User: The target is the ubiquitin-like domain of Xenopus laevis homocysteine-responsive endoplasmic reticulum-resident ubiquitin-like domain member 2 protein.
Target sequence: VTLVIKAPNQKYDDQTINCFLDWTVEKLKSHLSKVYPSKPSAKDQRLVYSGKLLLDHLLLKDVLRKQDEYHMVHLVCASR
Starting antibody Fv, heavy chain (HC) then light chain (LC): VH: QVHLVQSGAEVKEPGSSVTVSCKASGGSLSKSGASWVRQAPGQGLEWMGGINPSYDIITSAQRFQGRVTFTADESTTTVYMDLSSLRSDDTAVYYCARTVETVGSGPLQLLSGYFDSWGQGTLVTVSS VL: EIVMTQSPATLSLSSGERATLSCRASRSINRLLAWYQQKPGQAPRLLIYDASKLATGFSARFAGSGSGTEFTLTISSLQSEDSAIYYCQQSVDFWDFTFGQGTKVEIK

Predicted starting complex, target first:
């Protein structure tokens, strides 16, 4: 499945990543800490999808809308 | 109780720019952030965008992209909106508003957003 | 973009009557809806958040309800100070808020 990761700022372009529906949100945050340009610590990440704050234990298959080909996820990080 | 005080009314020429300031008084802006909403004479409310420095949020409605800039001075608890390339249909009252985000208590963890405090508004008139 | 549509455009009622204002979203917004009251010459005031929670400083005469795509604001006994324009606002799209066009409530 394909996610488009949006930062709600002027610093980073949208990032497209491929992931698996059996990942937890925790796994997704760990992956983003490695591949997203700012390499944000997983504990500082908040992921917002379709009006929901994604909790670490949730599986992507249980939160993503199945009819969508691309999923828009906002990555919000506490500023240092 | 946070009070938002905006800069005074302005009259501008077409093609120029305007800066409207919004200062929190009686306290400082928390983690909530600020939005800008405008209202043309006799018209409804239009969200323009906003800023939350604590979460590195700076965003604008698509129709203002390229023309609007939001900045914040956290030391003075002031936020700013700069609107460029002004035209006559930019004549409006510009409000700043504190943007509150809360996570609901239900199982879905819904992230609600709303404007719980509003500045007094700043009239910007763009003459021909 | 989520379009918020309010009806009626104007609601003219006698003091003491029950006012019912509608707000419809172009797609589901769960309960992520707020209502605002704006009197002439004033900034808007937050009235209802999360579809049904009453903001501080408003009488329990105001009640919000609904979820999904259809929402209602009810004023159980209309008072003269309730004459205003009422706006709904969605927040399901992250930091991409939209307002309805407003319903004007006036006392005959």
Structures and outcomes here are computed, not measured: each effect on binding is inferred from how a structure prediction model scored the interface. The first design carries HC S54G + Y55N + L111R. What did the old residues touch, and how does it fare?

Expert: Numbering is sequential along each chain. In CDR-H2, HC S54 pairs backbone to backbone with target S79, while HC Y55 H-bonds to target R46 and lies against R46, V76 and A78. In CDR-H3, HC L111 covers target V48 and shares a backbone H-bond with G51. The triple mutant underperforms in silico by a wide margin, so the starting sequence remains the working design. The model gives no trustworthy pose, so new contacts can't be read. A likely factor is N55, too small and polar to replace the tyrosine's aromatic surface.

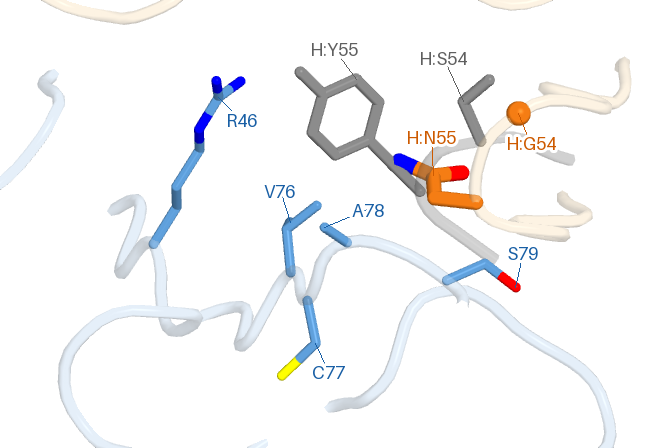
HC Y55N and S54G near target R46, V76, C77, A78 and S79, with the old side chains gray, the new ones orange and the target blue; the variant is laid onto the earlier design's pose. Dashes in these pictures mark polar contacts in a single prediction; the text goes by what most predictions agree on, which may be fewer bonds.

User: What about HC V103K + Q109E with LC V92F?

Expert: HC V103, in CDR-H3, only grazes target L53. Its loop neighbor HC Q109 shares a backbone H-bond with L53 and rests on L53 and L55. LC V92, in CDR-L3, sits against target S50 and has a backbone H-bond with G51. This design is inferior by the score, and the working design stands. E109 keeps its backbone bond but now covers only L55; F92 still meets S50 but loses the G51 bond. HC I57 gains contact with V76. K103 may cost something by setting a charge beside hydrophobic L53, though the three mutations can't be separated.

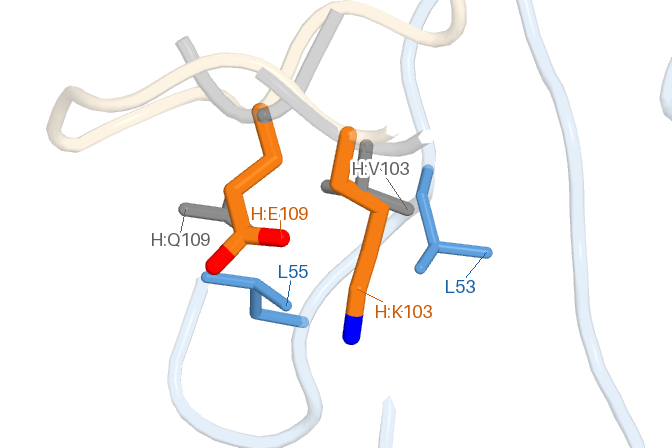
HC Q109E and V103K beside target L53 and L55.

User: Now HC Y55S + V103W + L110W, again on the starting sequence?

Expert: Y55 and V103 have the roles already described; HC L110, in CDR-H3, lies along target K52. The design is far inferior by the score, and nothing carries forward. With no reliable pose, the fate of the two tryptophans is unknown. S55 probably hurts, since a small polar side chain can't cover R46, V76 and A78 as tyrosine does.

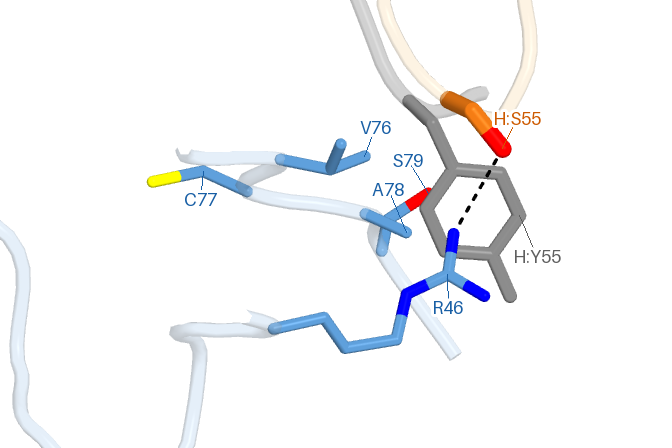
HC Y55S near target R46, V76, C77, A78 and S79.

User: And HC L110N + L111M with LC L32Y?

Expert: The two heavy-chain leucines cover target K52 and V48, and L111 also holds the backbone bond with G51. LC L32, in CDR-L1, rests on G51. In silico, this combination trails the working design badly and is dropped. The predicted pose is again too uncertain to read. M111 is still hydrophobic, so the swap of greasy L110 for polar N110 is an easier suspect, but only a suspect.

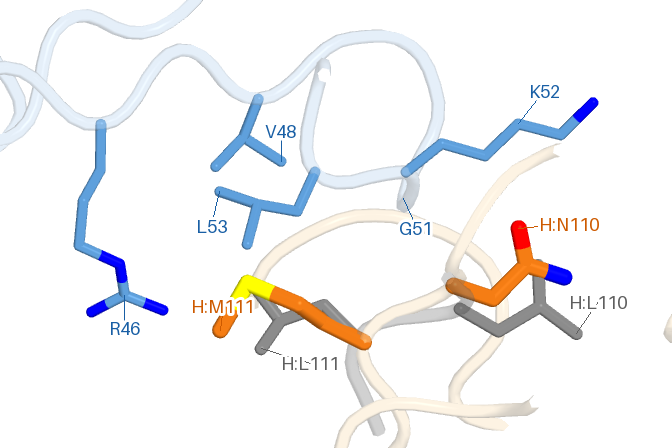
HC L111M and L110N near target R46, V48, G51, K52 and L53.

User: Try HC Y55D + I58Y with LC L32E.

Expert: Y55 lies over R46, V76 and A78, and LC L32 over G51. HC I58, in CDR-H2, makes a backbone-to-backbone H-bond with target P8. The mutant underperforms heavily in silico, leaving the working design unchanged. No dependable pose emerges. D55 could in principle attract R46, but it lacks the aromatic surface of Y55, which may matter more.

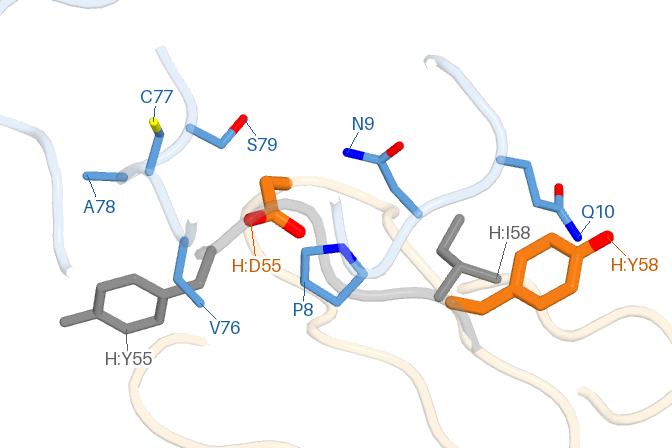
HC Y55D and I58Y near target P8, N9, Q10, V76, C77, A78 and S79, with the variant laid onto the earlier design's pose.

User: Next, HC L110E + L111G with LC R27K?

Expert: L110 and L111 cover K52 and V48. LC R27, in CDR-L1, sits near target R65, a like charge. By the score this design is much inferior, and it isn't kept. None of the three new residues holds a lasting target contact. HC L108 moves onto V48 and G51, HC V103 reaches R46, and Q109 loses its L53 bond and its cover of L55. Glycine has no side chain to shield V48, which may help explain the rearranged loop.

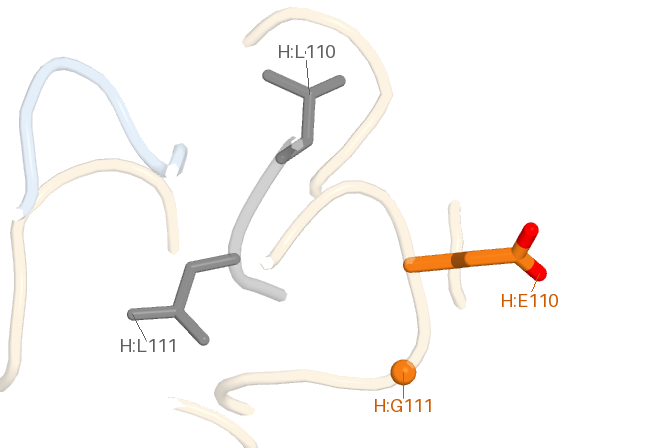
HC L111G and L110E, with the old binder laid onto the new pose; no target residue is close enough to be drawn.

User: What happens with HC P107E plus LC V92F?

Expert: HC P107, in CDR-H3, has no lasting target contact; LC V92 touches S50 and bonds through its backbone to G51. This pair outperforms the starting sequence in silico, so both mutations enter the working design. E107 still makes no steady contact. F92 gives up the backbone bond but lies against both S50 and G51, perhaps because its larger aromatic side chain covers more. The pair shares the credit, as V92F also appeared in an inferior design.

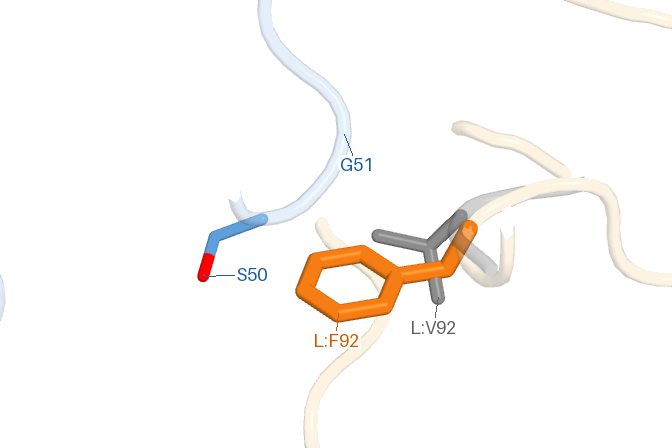
LC V92F beside target S50 and G51.

User: On that new working design, how about HC Y55R with LC L32G + F94Y?

Expert: Y55 still covers R46, V76 and A78, and LC L32 still rests on G51. LC F94, in CDR-L3, fills in against target P8, V48, H74 and V76. The triple mutant is inferior by a large margin, and the working design holds. There is no pose worth interpreting. R55 would put a positive charge near R46, a plausible source of repulsion.

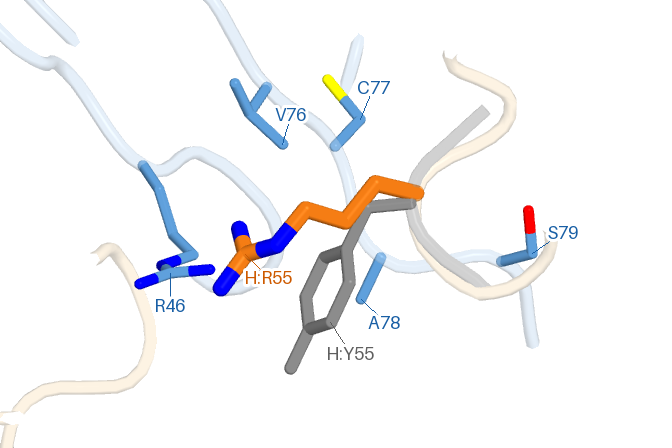
HC Y55R near target R46, V76, C77, A78 and S79, with the variant laid onto the earlier design's pose.

User: And HC D56F with LC R27Y + L32W?

Expert: HC D56, in CDR-H2, H-bonds to target N9 and forms a salt bridge with K11. LC R27 faces the like charge of R65, and L32 touches G51. In silico the design falls far short, so none of it is retained. New contacts can't be trusted here either. F56 has no charge with which to pair K11, a probable loss; removing R27's charge at the same time doesn't rescue the design.

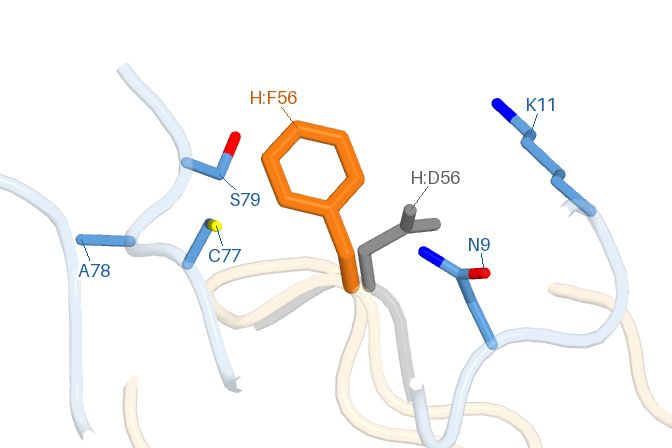
HC D56F near target N9, K11, C77, A78 and S79.

User: Consider HC I58N + L108H + Q109R.

Expert: I58 bonds to P8 through its backbone, L108 just brushes K52, and Q109 bonds to L53 by backbone while covering L53 and L55. This design is superior by the score, and all three mutations join the working design. N58 and R109 keep their predecessors' contacts, while H108 gains an H-bond to K52. That polar contact may contribute, but the mutations were not tested apart.

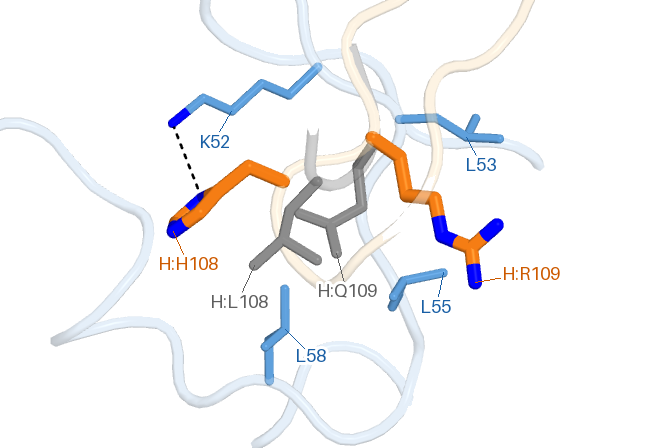
HC Q109R and L108H near target K52, L53, L55 and L58.

User: From there, HC P53S + N58S + G106R?

Expert: HC P53, in CDR-H2, has a marginal contact with target S79, and G106, in CDR-H3, has one with L55. N58 keeps the backbone bond to P8. The design underperforms severely in silico, and the working design is unchanged. The model can't place it confidently, and the old contacts, slight or backbone-made, don't explain so large a drop.

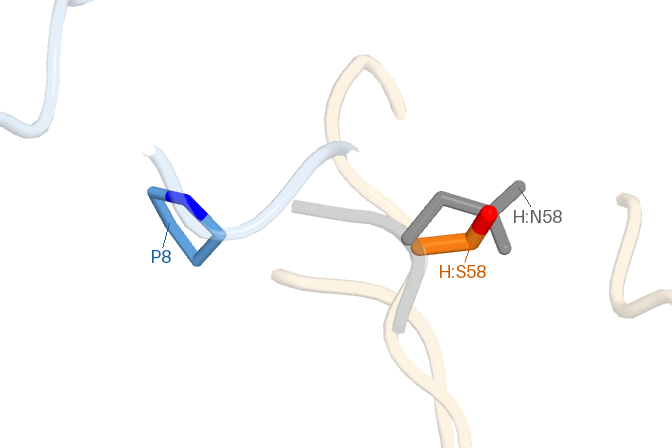
HC N58S beside target P8, with the variant laid onto the earlier design's pose.

User: Then HC N58A + R109Q + L110Q?

Expert: N58 bonds to P8, R109 bonds to L53 and covers L53 and L55, and L110 lies along K52. By the score the result is far inferior, so the three are discarded. A58 and Q109 keep the listed contacts of the residues they replace, and HC T59 gains contact with P8. Q110, however, only skims G51 and K52. Losing hydrophobic cover at 110 is the visible change, though it may not account for the whole drop.

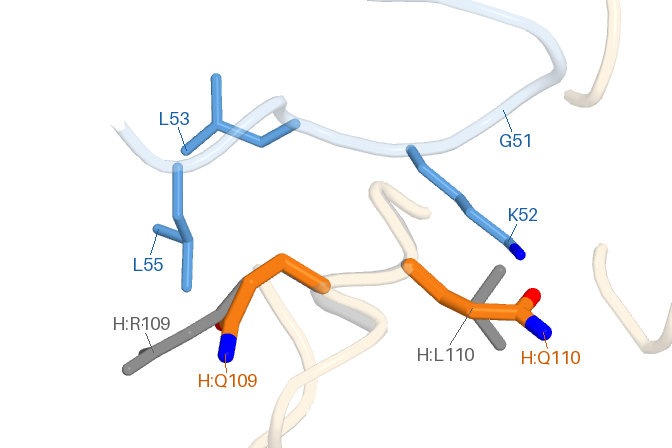
HC R109Q and L110Q near target G51, K52, L53 and L55.

User: What about HC I57L + V103D with LC L32W?

Expert: HC I57, in CDR-H2, sits against target P8; V103 now lies firmly on L53; LC L32 covers G51. The mutant is outperformed in silico by a wide margin, and the working design stays. All three replacements make only weak contact with those same residues. The backbones of Y55 and D56 gain H-bonds to S79, and D56 pairs with C77 too, yet these don't compensate. D103 plausibly hurts by facing hydrophobic L53 with a charge.

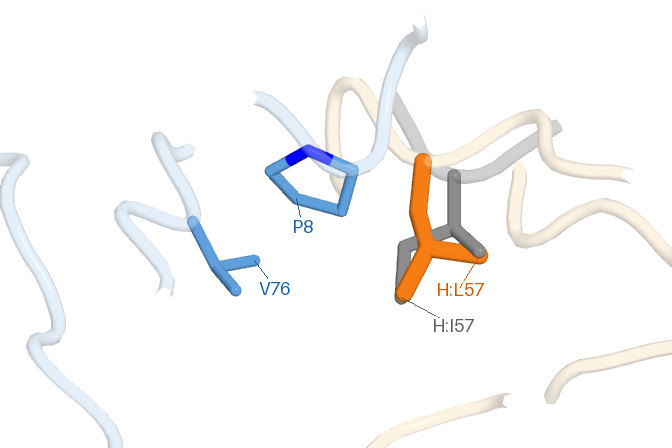
HC I57L beside target P8 and V76.

User: Next, HC N58I + R109L with LC F92L?

Expert: N58 holds its backbone bond to P8, R109 bonds to L53 and covers L53 and L55, and LC F92 lies on S50 and G51. This design is strongly inferior by the score and goes no further. I58 keeps the P8 bond. L109 keeps the L53 bond but covers only L55, and L92 reaches only S50. P53's backbone gains an H-bond to S79. The smaller, non-aromatic L92 may simply cover less, though which mutation dominates is unclear.

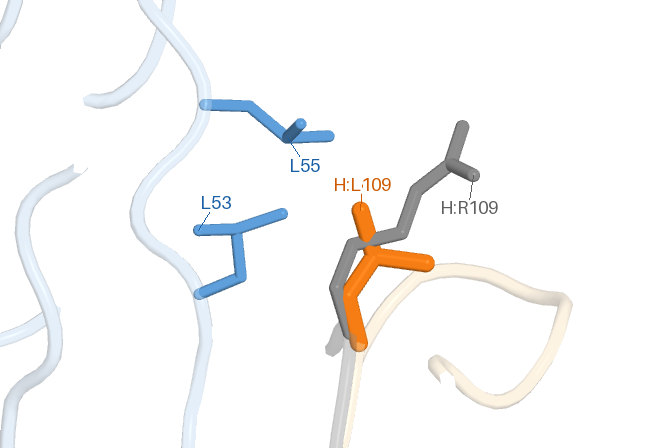
HC R109L beside target L53 and L55.

User: And HC S54Q + G113L + Y114R?

Expert: S54 pairs backbone to backbone with S79; G113 and Y114, in CDR-H3, have no steady target contact. The trio outperforms the working design in silico and is carried forward. Q54 keeps the S79 pairing and adds a second H-bond from its backbone, while L113 and R114 still touch nothing steadily. Elsewhere, HC E101 forms a salt bridge with R46, E107 reaches L58 and T59 meets P8, while D56 loses its bond to N9. The new charge pairing may help, but no single mutation can claim it.

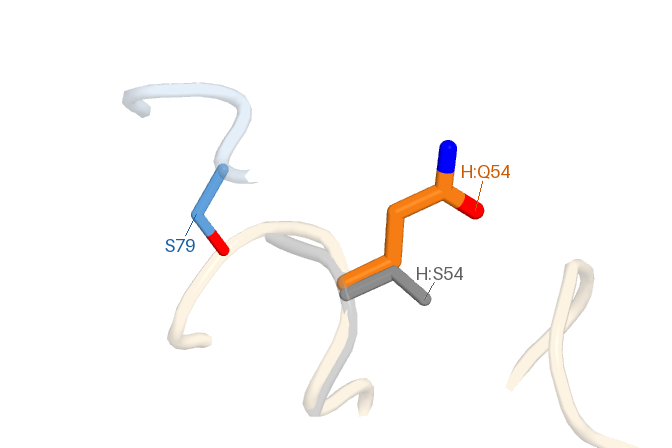
HC S54Q beside target S79.

User: On this version, HC D56L + E101D + L111R?

Expert: D56 pairs with K11 and E101 with R46, both as salt bridges; L111 covers V48 and bonds to G51. The design is far inferior by the score and is rejected. No pose is reliable enough to show what replaces those contacts. D101 keeps the negative charge, but L56 can't pair with K11, and that loss is a reasonable partial explanation.

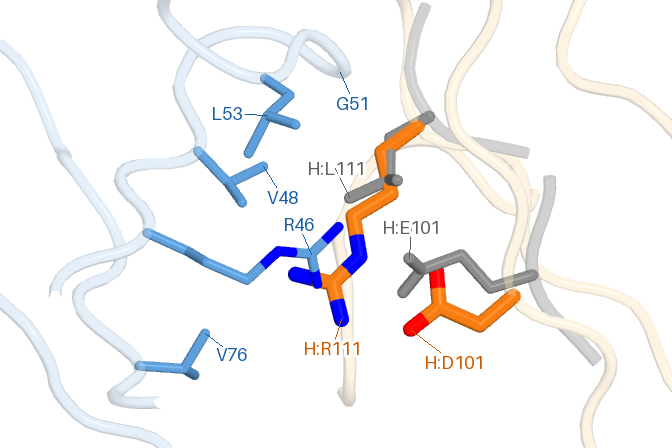
HC L111R and E101D near target R46, V48, G51, L53 and V76, with the variant laid onto the earlier design's pose.

User: So which design ends up best overall?

Expert: The one with HC S54Q + I58N + P107E + L108H + Q109R + G113L + Y114R and LC V92F, which is far superior to the start by the score. Whether it really binds is unknown.
Best design, heavy chain then light chain: VH: QVHLVQSGAEVKEPGSSVTVSCKASGGSLSKSGASWVRQAPGQGLEWMGGINPQYDINTSAQRFQGRVTFTADESTTTVYMDLSSLRSDDTAVYYCARTVETVGSGEHRLLSLRFDSWGQGTLVTVSS VL: EIVMTQSPATLSLSSGERATLSCRASRSINRLLAWYQQKPGQAPRLLIYDASKLATGFSARFAGSGSGTEFTLTISSLQSEDSAIYYCQQSFDFWDFTFGQGTKVEIK

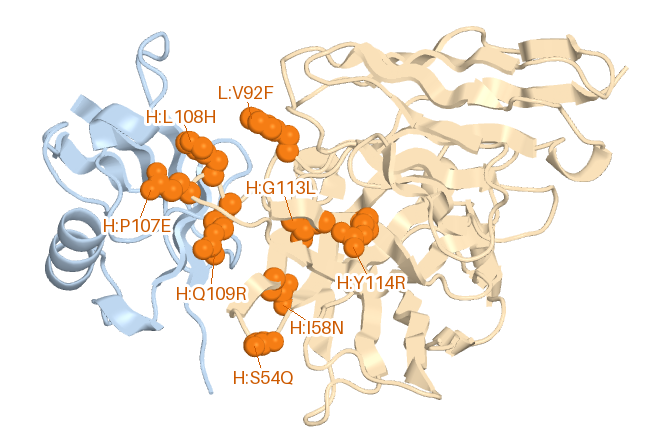
The whole final complex, target pale blue and binder pale orange, with the side chains that differ from the start as orange spheres.

User: What does this target want from a binder?

Expert: The predictions favor a hydrophobic core ringed by matched charges. HC Y55 should stay aromatic over target R46, V76 and A78: N, S, D and R all sit in far inferior designs. HC L110 and L111 should stay hydrophobic over K52 and V48, and polar, charged or missing side chains there are best avoided. Even W110 and M111 fell in failing combinations, so leucine is the safest choice. HC V103 suits L53 better than K, D or W appear to. LC L32 belongs on G51, where every replacement tried did badly, and LC F94 fills the patch formed by P8, V48, H74 and V76.

For charge, keep an acid at HC D56 for K11 and one at HC E101 for R46. LC R27 near R65 looks unfavorable, but neither K nor Y there came with a gain.

Backbone bonds anchor the edges: HC 54 to S79, 58 to P8, 109 to L53 and 111 to G51. The bond at 58 survives several side chains, so it doesn't by itself explain the ranking. HC N58, H108 and R109 arrived together, and LC F92 came with E107, so those preferences are tentative. Because nearly every position changed alongside others, these are leanings to test one mutation at a time, not settled rules.